# Side-chain changes in a nanobody against a family I36 protein

The target, a peptidase inhibitor family I36 protein from Streptomycetaceae, has the sequence: MKSRFVRAAGVAALAAGLLTVPAYAVPTVQTADLAADTYLTNGQGTGSCPSGRLCLYRDANYNGGGSAPMLVTRSNVSYLGAYNFNDAASSYYNNTNLPAVLYEHADYAGGQLAIRSWGYGNLDSSWNDKASSLQFFS

The starting nanobody, numbered sequentially along its chain, is: QVQLQESGGGLVQAGGSLRLSCAASGNISSFDQVGWYRQAPGKEREFVAGINSSGTGYADSVKGRFTISRDNAKNTVYLQMNSLKPEDTAVYYCAASRLELGKDYWGQGTQVTVSS

Predicted complex (target, then binder):
């Protein structure tokens, strides 16, 4: 599969014209990152987890101590480290209609923790900071 | 202490309908989500339908046949089950969640048996 990214750089550099948009307009991070199947963001609370997504939170209680990193996904993630989130999750909310499984190792390997559809909670000490991949099931 | 009580289960022929009720002893609108789960003998408990602030959700196996609804005035959540199949035979559980507290409240379950 080709890596296809449409980066909607702030389209601004025009080759010619009497009135020009400044050539130095900085591209903004586009909503395409939020439309991606999987992305890393900051959030706090279960309300920060969009409908149709499973969210993994860096801190316990859904980042209850303050906004912190959370991984948001609607698809399988074979390696959480691709998003700087390997071995990072402390709590979760599965705001999808599908069950999922967290795996101890990348590529859906090792110990497993099942998460029901609309399931939520803190990872206990045996699982805290250990998740490396996740997979949805139908 | 919140208690949930399911009712409306029973024996029904394939193609038939049942409506399950989940009555809460507390204020049902204080929960972030309320859902129905089911467990057939020898199988894991599976999600059936849920309602939260974003709307409703359904397992693929029941979409188009089951409808979840909430009546806050009656403190009750319903599951209307139409076009029932033998594969729908299970104990059905209501669950209500206060996500920020990490609290899940489950009913005792109601048996639904669909005969062929």
């Amino acid at each position: 599969m080709k890596s296809r990214f449409v980066r909607a750089a702030g389209v601004a550099a025009l080759a010619a014209g009497l009135l020009t948009v400044p050539a130095y307009a900085v591209p903004t991070v586009q909503t395409a990152d939020l439309a991606a199947d999987t992305y890393l963001t900051n959030g706090q609370g279960t309300g920060s987890c969009p409908s149709g997504r499973l969210c993994l939170y860096r801190d316990a209680n859904y980042n209850g101590g303050g906004s912190a990193p959370m991984l948001v996904t609607r698809s399988n993630v074979s390696y959480l480290g691709a998003y700087n989130f390997n071995d990072a999750a402390s709590s979760y909310y599965n705001n999808t209609n599908l069950p999922a499984v967290l795996y101890e190792h990348a590529d859906y390997a090792g110990g497993q923790l099942a998460i029901r559809s609309w399931g939520y909670g803190n990872l206990d000490s045996s699982w805290n900071d250990k998740a490396s991949s996740l997979q949805f099931f139908s | 202490q919140v208690q949930l009580q399911e009712s409306g289960g029973g024996l029904v022929q394939a193609g038939g309908s049942l409506r399950l009720s989940c009555a809460a002893s507390g204020n049902i609108s204080s929960f972030d989500q309320v859902g129905w789960y089911r467990q057939a003998p020898g199988k894991e408990r599976e999600f059936v339908a849920g309602i939260n602030s974003s709307g409703t959700g359904y397992a693929d196996s029941v979409k188009g046949r089951f409808t979840i609804s909430r009546d806050n005035a009656k403190n009750t959540v319903y599951l209307q089950m139409n076009s029932l199949k033998p594969e729908d035979t299970a104990v059905y559980y209501c669950a209500a969640s206060r996500l920020e507290l990490g609290k899940d409240y489950w009913g005792q379950g109601t048996q639904v048996t669909v005969s062929s």

The site centers on target Arg116, Trp118 and Tyr120. Nanobody Gln33, Phe47 and Asn52 lie against Trp118, while Tyr37 and Asp104 engage Arg116. In CDR3, Leu99 rests against target Thr46, Tyr93 and Tyr120. All structures and outcomes here come from computer prediction, and none is measured in a laboratory.

## Round 1: G50Q

G50Q is expected to reduce affinity greatly. Nanobody Gly50, in CDR2, only grazes target Trp118, and with glutamine the complex cannot be modelled reliably. Glycine has no side chain, so its light contact may conceal a tight space beside the indole ring.

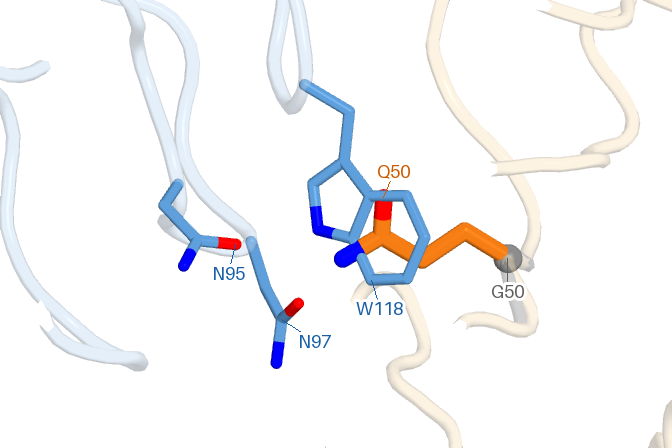
G50Q overlaid on the earlier pose near target Asn95, Asn97 and Trp118, with the old residue gray, the new one orange and the target blue. Throughout, dashed lines are the polar contacts of just the one model drawn; a bond that most other predictions lack is treated as absent in the text.

## Round 2: Q33W + G55S + D104G

This combination ranks far worse, and its binding mode is uncertain. In CDR1, tryptophan replaces a glutamine that hydrogen-bonds to target Tyr93 and the Trp118 backbone. Glycine at 104 removes the carboxylate that pairs with target Arg116. Either could be costly, and G55S, at the edge of Trp118, cannot be judged separately.

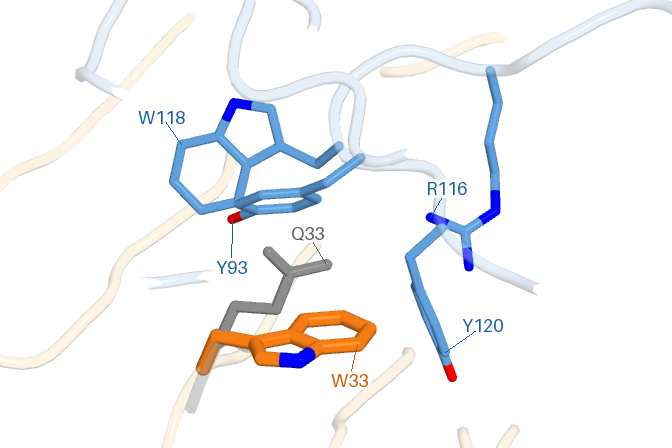
Q33W overlaid on the earlier pose, with target Tyr93, Arg116, Trp118 and Tyr120.

## Round 3: L99F + E100D

Predicted affinity falls sharply with L99F + E100D, and no dependable pose emerges. A rigid phenyl ring may fit poorly where nanobody Leu99 nestles among target Thr46, Tyr93 and Tyr120. Shortening Glu100, which just brushes target Tyr62, could also contribute.

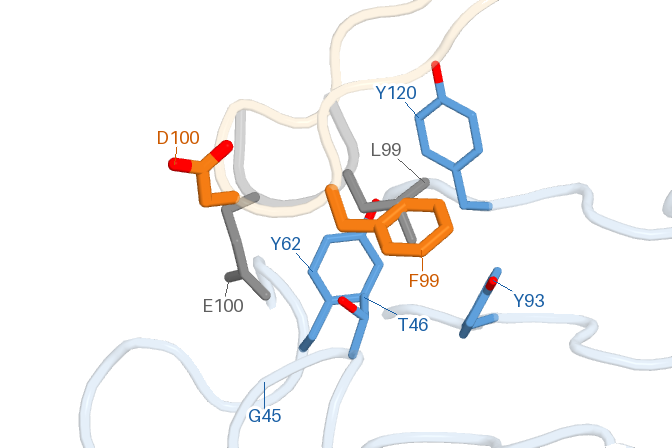
L99F + E100D overlaid on the earlier pose, with target Thr46, Tyr62, Tyr93 and Tyr120.

## Round 4: G50R + I51V

The pair ranks much worse than the starting design, with no trustworthy placement. Both original CDR2 residues touch target Trp118 lightly. Valine trims only one carbon, whereas arginine adds length and charge where glutamine was already disfavored, making G50R the likelier cause.

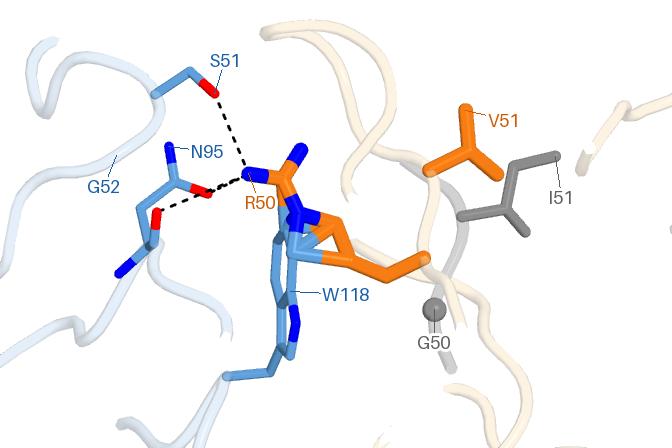
G50R + I51V near target Asn95 and Trp118.

## Round 5: N52K + G57S

N52K + G57S is expected to enhance affinity, and it becomes the best design so far. Like the asparagine before it, nanobody Lys52 hydrogen-bonds to target Asn95 and lies against Trp118, but its longer chain also reaches Tyr93 for another hydrogen bond. Ser57 meets Trp118 more fully than glycine does, and nanobody Trp106 gains contact with target Arg116. The benefit cannot be divided between the two changes.

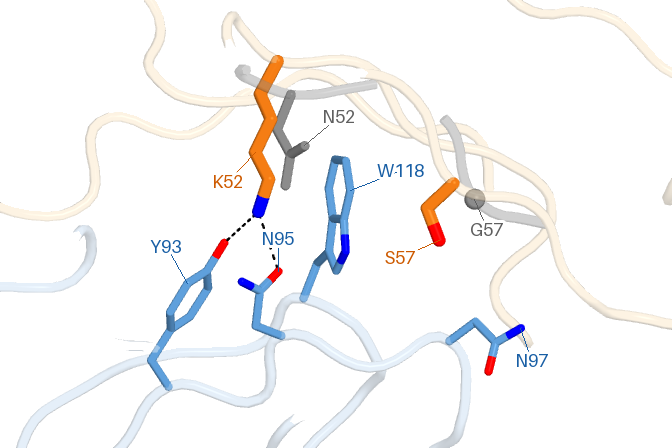
N52K + G57S with target Tyr93, Asn95, Asn97 and Trp118.

## Round 6: S97T + D104F

These changes rank far below the best design so far, leaving the pose unresolved. Phenylalanine can reproduce neither the salt bridge from nanobody Asp104 to target Arg116 nor side-chain hydrogen bonding, which plausibly explains the drop. Threonine also adds a methyl group where Ser97 sits against target Tyr120.

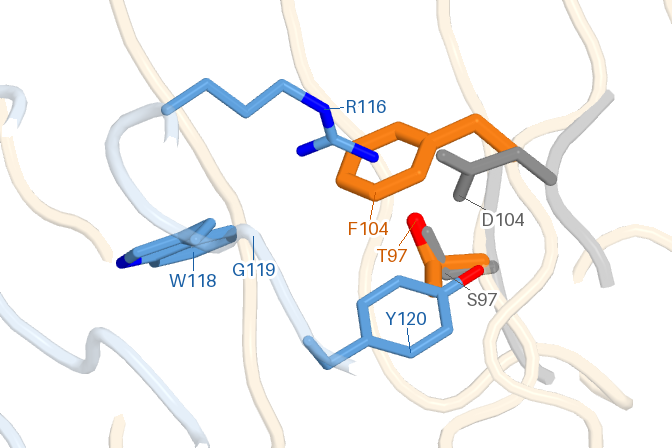
S97T + D104F overlaid on the earlier pose, with target Arg116, Trp118 and Tyr120.

## Round 7: Q33Y + G50M + L99S

A large reduction in affinity is expected from this trio, which yields no credible complex. Tyrosine displaces the hydrogen-bonding amide of nanobody Gln33, methionine adds bulk beside target Trp118, and serine removes most of the hydrophobic surface that Leu99 offers the target tyrosines. Any of these could be responsible.

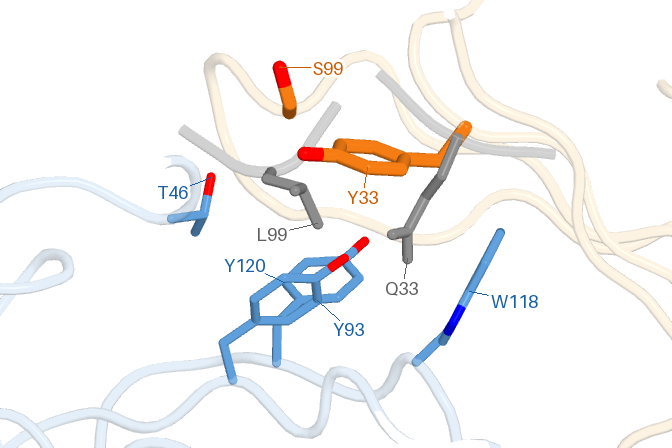
Q33Y and L99S overlaid on the earlier pose, with target Thr46, Tyr93, Trp118 and Tyr120.

## Round 8: G50F + L99W + E100L

The variant ranks far worse and cannot be positioned with confidence. Large rings at nanobody positions 50 and 99 may crowd the target's own aromatic residues. In the best design so far, Glu100 hydrogen-bonds to target Thr46, which a leucine side chain cannot do.

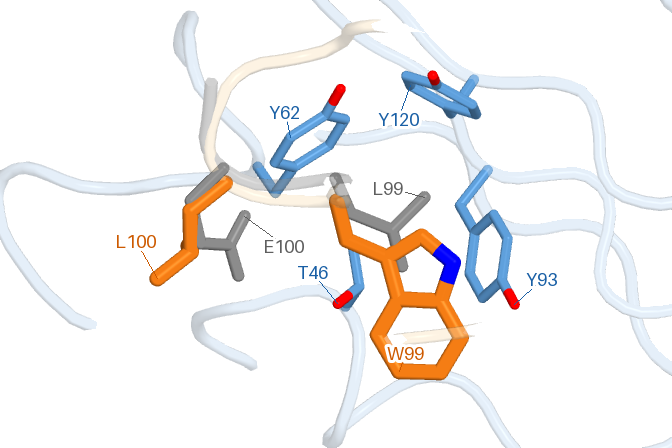
L99W and E100L overlaid on the earlier pose, with target Thr46, Tyr62, Tyr93 and Tyr120.

## Round 9: S57K + Y58Q

S57K + Y58Q is expected to reduce affinity substantially, and the predicted arrangement is unreliable. Lysine puts a long, charged chain where nanobody Ser57 meets target Trp118. Tyr58 bonds to target Asn97 through its backbone, so glutamine could in principle preserve that link.

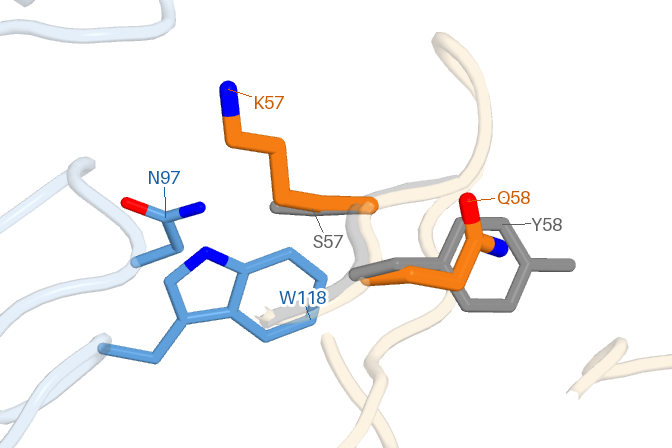
S57K + Y58Q overlaid on the earlier pose, with target Asn97 and Trp118.

## Round 10: S57K

On its own, S57K also ranks far worse, again without a settled pose. Lysine is therefore enough to account for the preceding result, leaving the effect of Y58Q unknown. With glycine and serine both accommodated, this spot beside target Trp118 seems to suit small, uncharged residues.

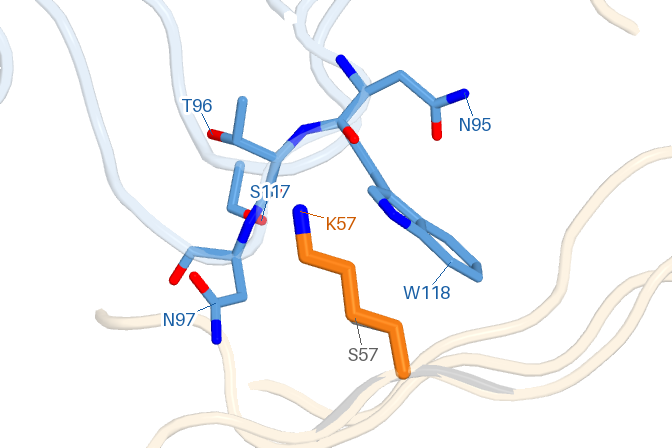
S57K overlaid on the earlier pose, with target Asn95, Asn97, Ser117 and Trp118.

## Round 11: I51V + G102A + D104H

Expected affinity drops steeply with these three changes, and the interface becomes uncertain. Nanobody Ile51 and Gly102 make only glancing contact, with target Trp118 and Tyr120 respectively. Histidine at 104 removes the negative charge facing target Arg116, the most evident chemical loss, though it is not tested alone.

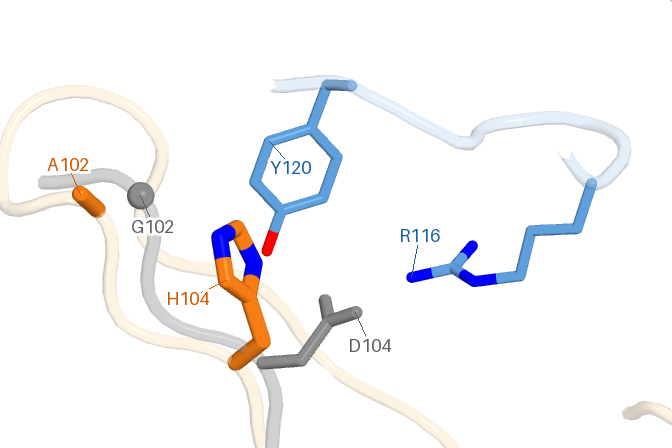
G102A and D104H overlaid on the earlier pose, with target Arg116 and Tyr120.

## Round 12: S97T + E100F

This pair ranks much worse, and no convincing pose is found. Phenylalanine gives up the side-chain bonding that nanobody Glu100 can offer target Thr46, while branched threonine may sit awkwardly against target Tyr120. The contacts do not reveal which matters more.

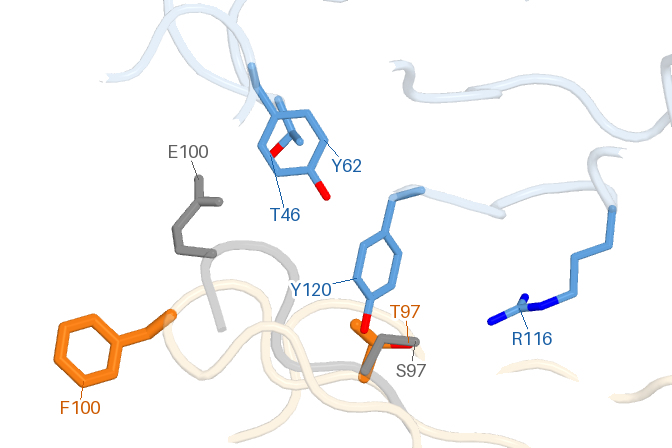
S97T + E100F with target Thr46, Tyr62, Arg116 and Tyr120.

## Round 13: Q33W + V34R

Q33W + V34R is expected to reduce affinity markedly, with the binding mode left in doubt. The nanobody again loses the amide that links target Tyr93 and Trp118. Val34 scarcely reaches Trp118 and probably points into the nanobody core, where arginine could disturb the fold.

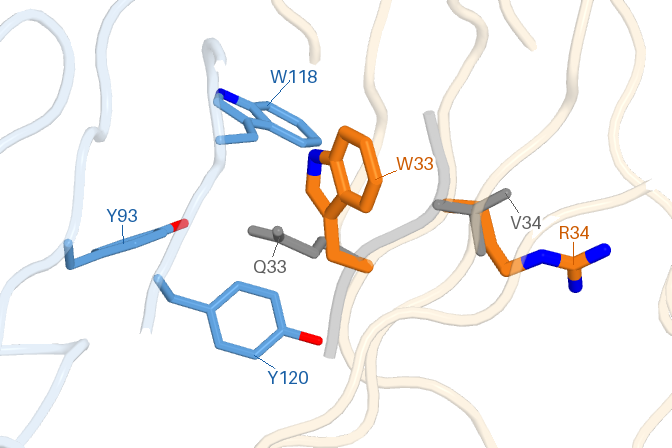
Q33W + V34R overlaid on the earlier pose, with target Tyr93, Trp118 and Tyr120.

## Round 14: L99I

L99I ranks far better and is carried forward with Lys52 and Ser57. Nanobody Ile99 keeps leucine's contacts with target Thr46 and Tyr120 and now lies against Tyr62, while the Tyr93 contact and the backbone hydrogen bond to Tyr62 drop out. The two residues are equal in size, so branching nearer the backbone may fit this aromatic surface better or steady the loop. The contacts alone do not explain so large a gain.

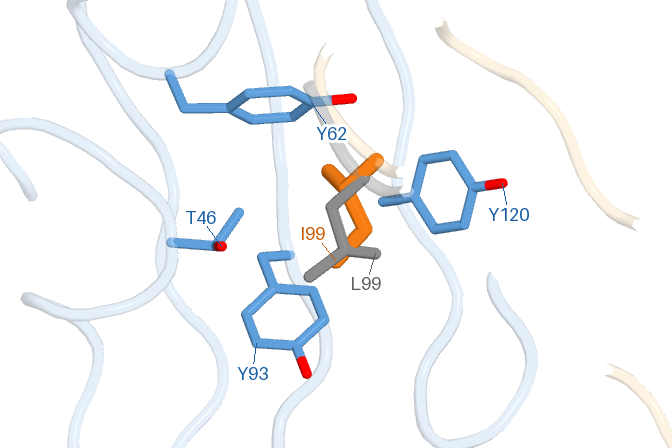
L99I with target Thr46, Tyr62, Tyr93 and Tyr120.

## Round 15: S57G + S97D + G102N

Together these changes are expected to enhance affinity, and all three are retained. Nanobody Asp97 still lies against target Tyr120, but adds a hydrogen bond to it and a salt bridge to Arg116. It appears to take over from Asp104, whose side chain leaves Tyr120 while staying paired with Arg116.

Where nanobody Gly102 only skims Tyr120, Asn102 hydrogen-bonds to target Asn61 and Tyr62 and rests against the latter. Position 57 returns to glycine, with faint contact to target Asn97 and Trp118. The new polar bonds probably drive the gain, although no change is isolated.

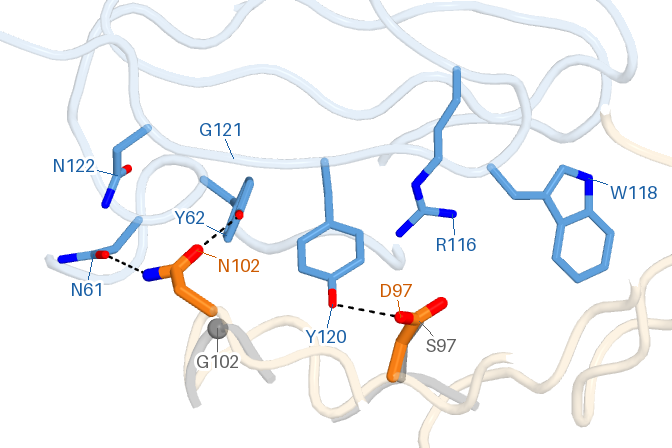
S97D and G102N with target Asn61, Tyr62, Arg116 and Tyr120.

## Round 16: K52L + G55S + D104N

This set ranks far worse than the best design so far and lacks a reliable pose. Leucine cannot make the hydrogen bonds from nanobody Lys52 to target Tyr93 and Asn95. Asparagine keeps the shape of Asp104 but not its charge toward target Arg116. The part played by G55S, near target Trp118, remains unclear.

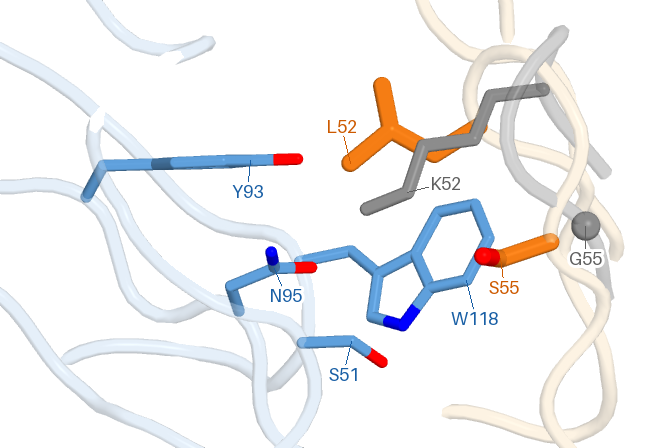
K52L and G55S overlaid on the earlier pose, with target Tyr93, Asn95 and Trp118.

## The final design

The best design overall is that of round 15, carrying N52K + S97D + L99I + G102N relative to the start. It ranks far better than the starting nanobody, and its interface is predicted with confidence.

Its sequence is: QVQLQESGGGLVQAGGSLRLSCAASGNISSFDQVGWYRQAPGKEREFVAGIKSSGTGYADSVKGRFTISRDNAKNTVYLQMNSLKPEDTAVYYCAADRIELNKDYWGQGTQVTVSS

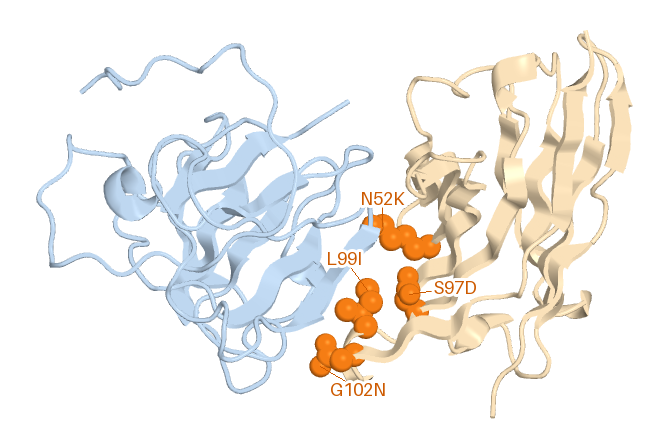
The final complex, with the target pale blue, the nanobody pale orange and the side chains that differ from the start as orange spheres.

## What the predictions favor

Around target Arg116, the predictions favor acidic nanobody residues at 97 and 104, supported by framework Tyr37 and Trp106. Around target Trp118, they favor Phe47 for nonpolar contact, with Gln33 and Lys52 lying along the ring while hydrogen-bonding to target Tyr93 and, for Lys52, Asn95.

In CDR3, position 99 suits a medium-sized aliphatic residue, with isoleucine preferred to leucine. In the final model it touches target Thr46, Tyr62, Tyr93 and Tyr120. Polar Glu100 and Asn102 extend the interface to target Thr46, Asn61 and Tyr62, and the backbones of nanobody Tyr58 and Lys103 bond to target Asn97 and Tyr120 respectively.

The clearest things to avoid are long side chains at nanobody positions 50 and 57, where single changes sharply reduce predicted affinity despite the modest contacts of the original residues. Aromatic replacements at 33, 99 or 100, threonine at 97 and loss of the charge at 104 also rank poorly, but only ever in combination with other changes, so those cautions are less certain.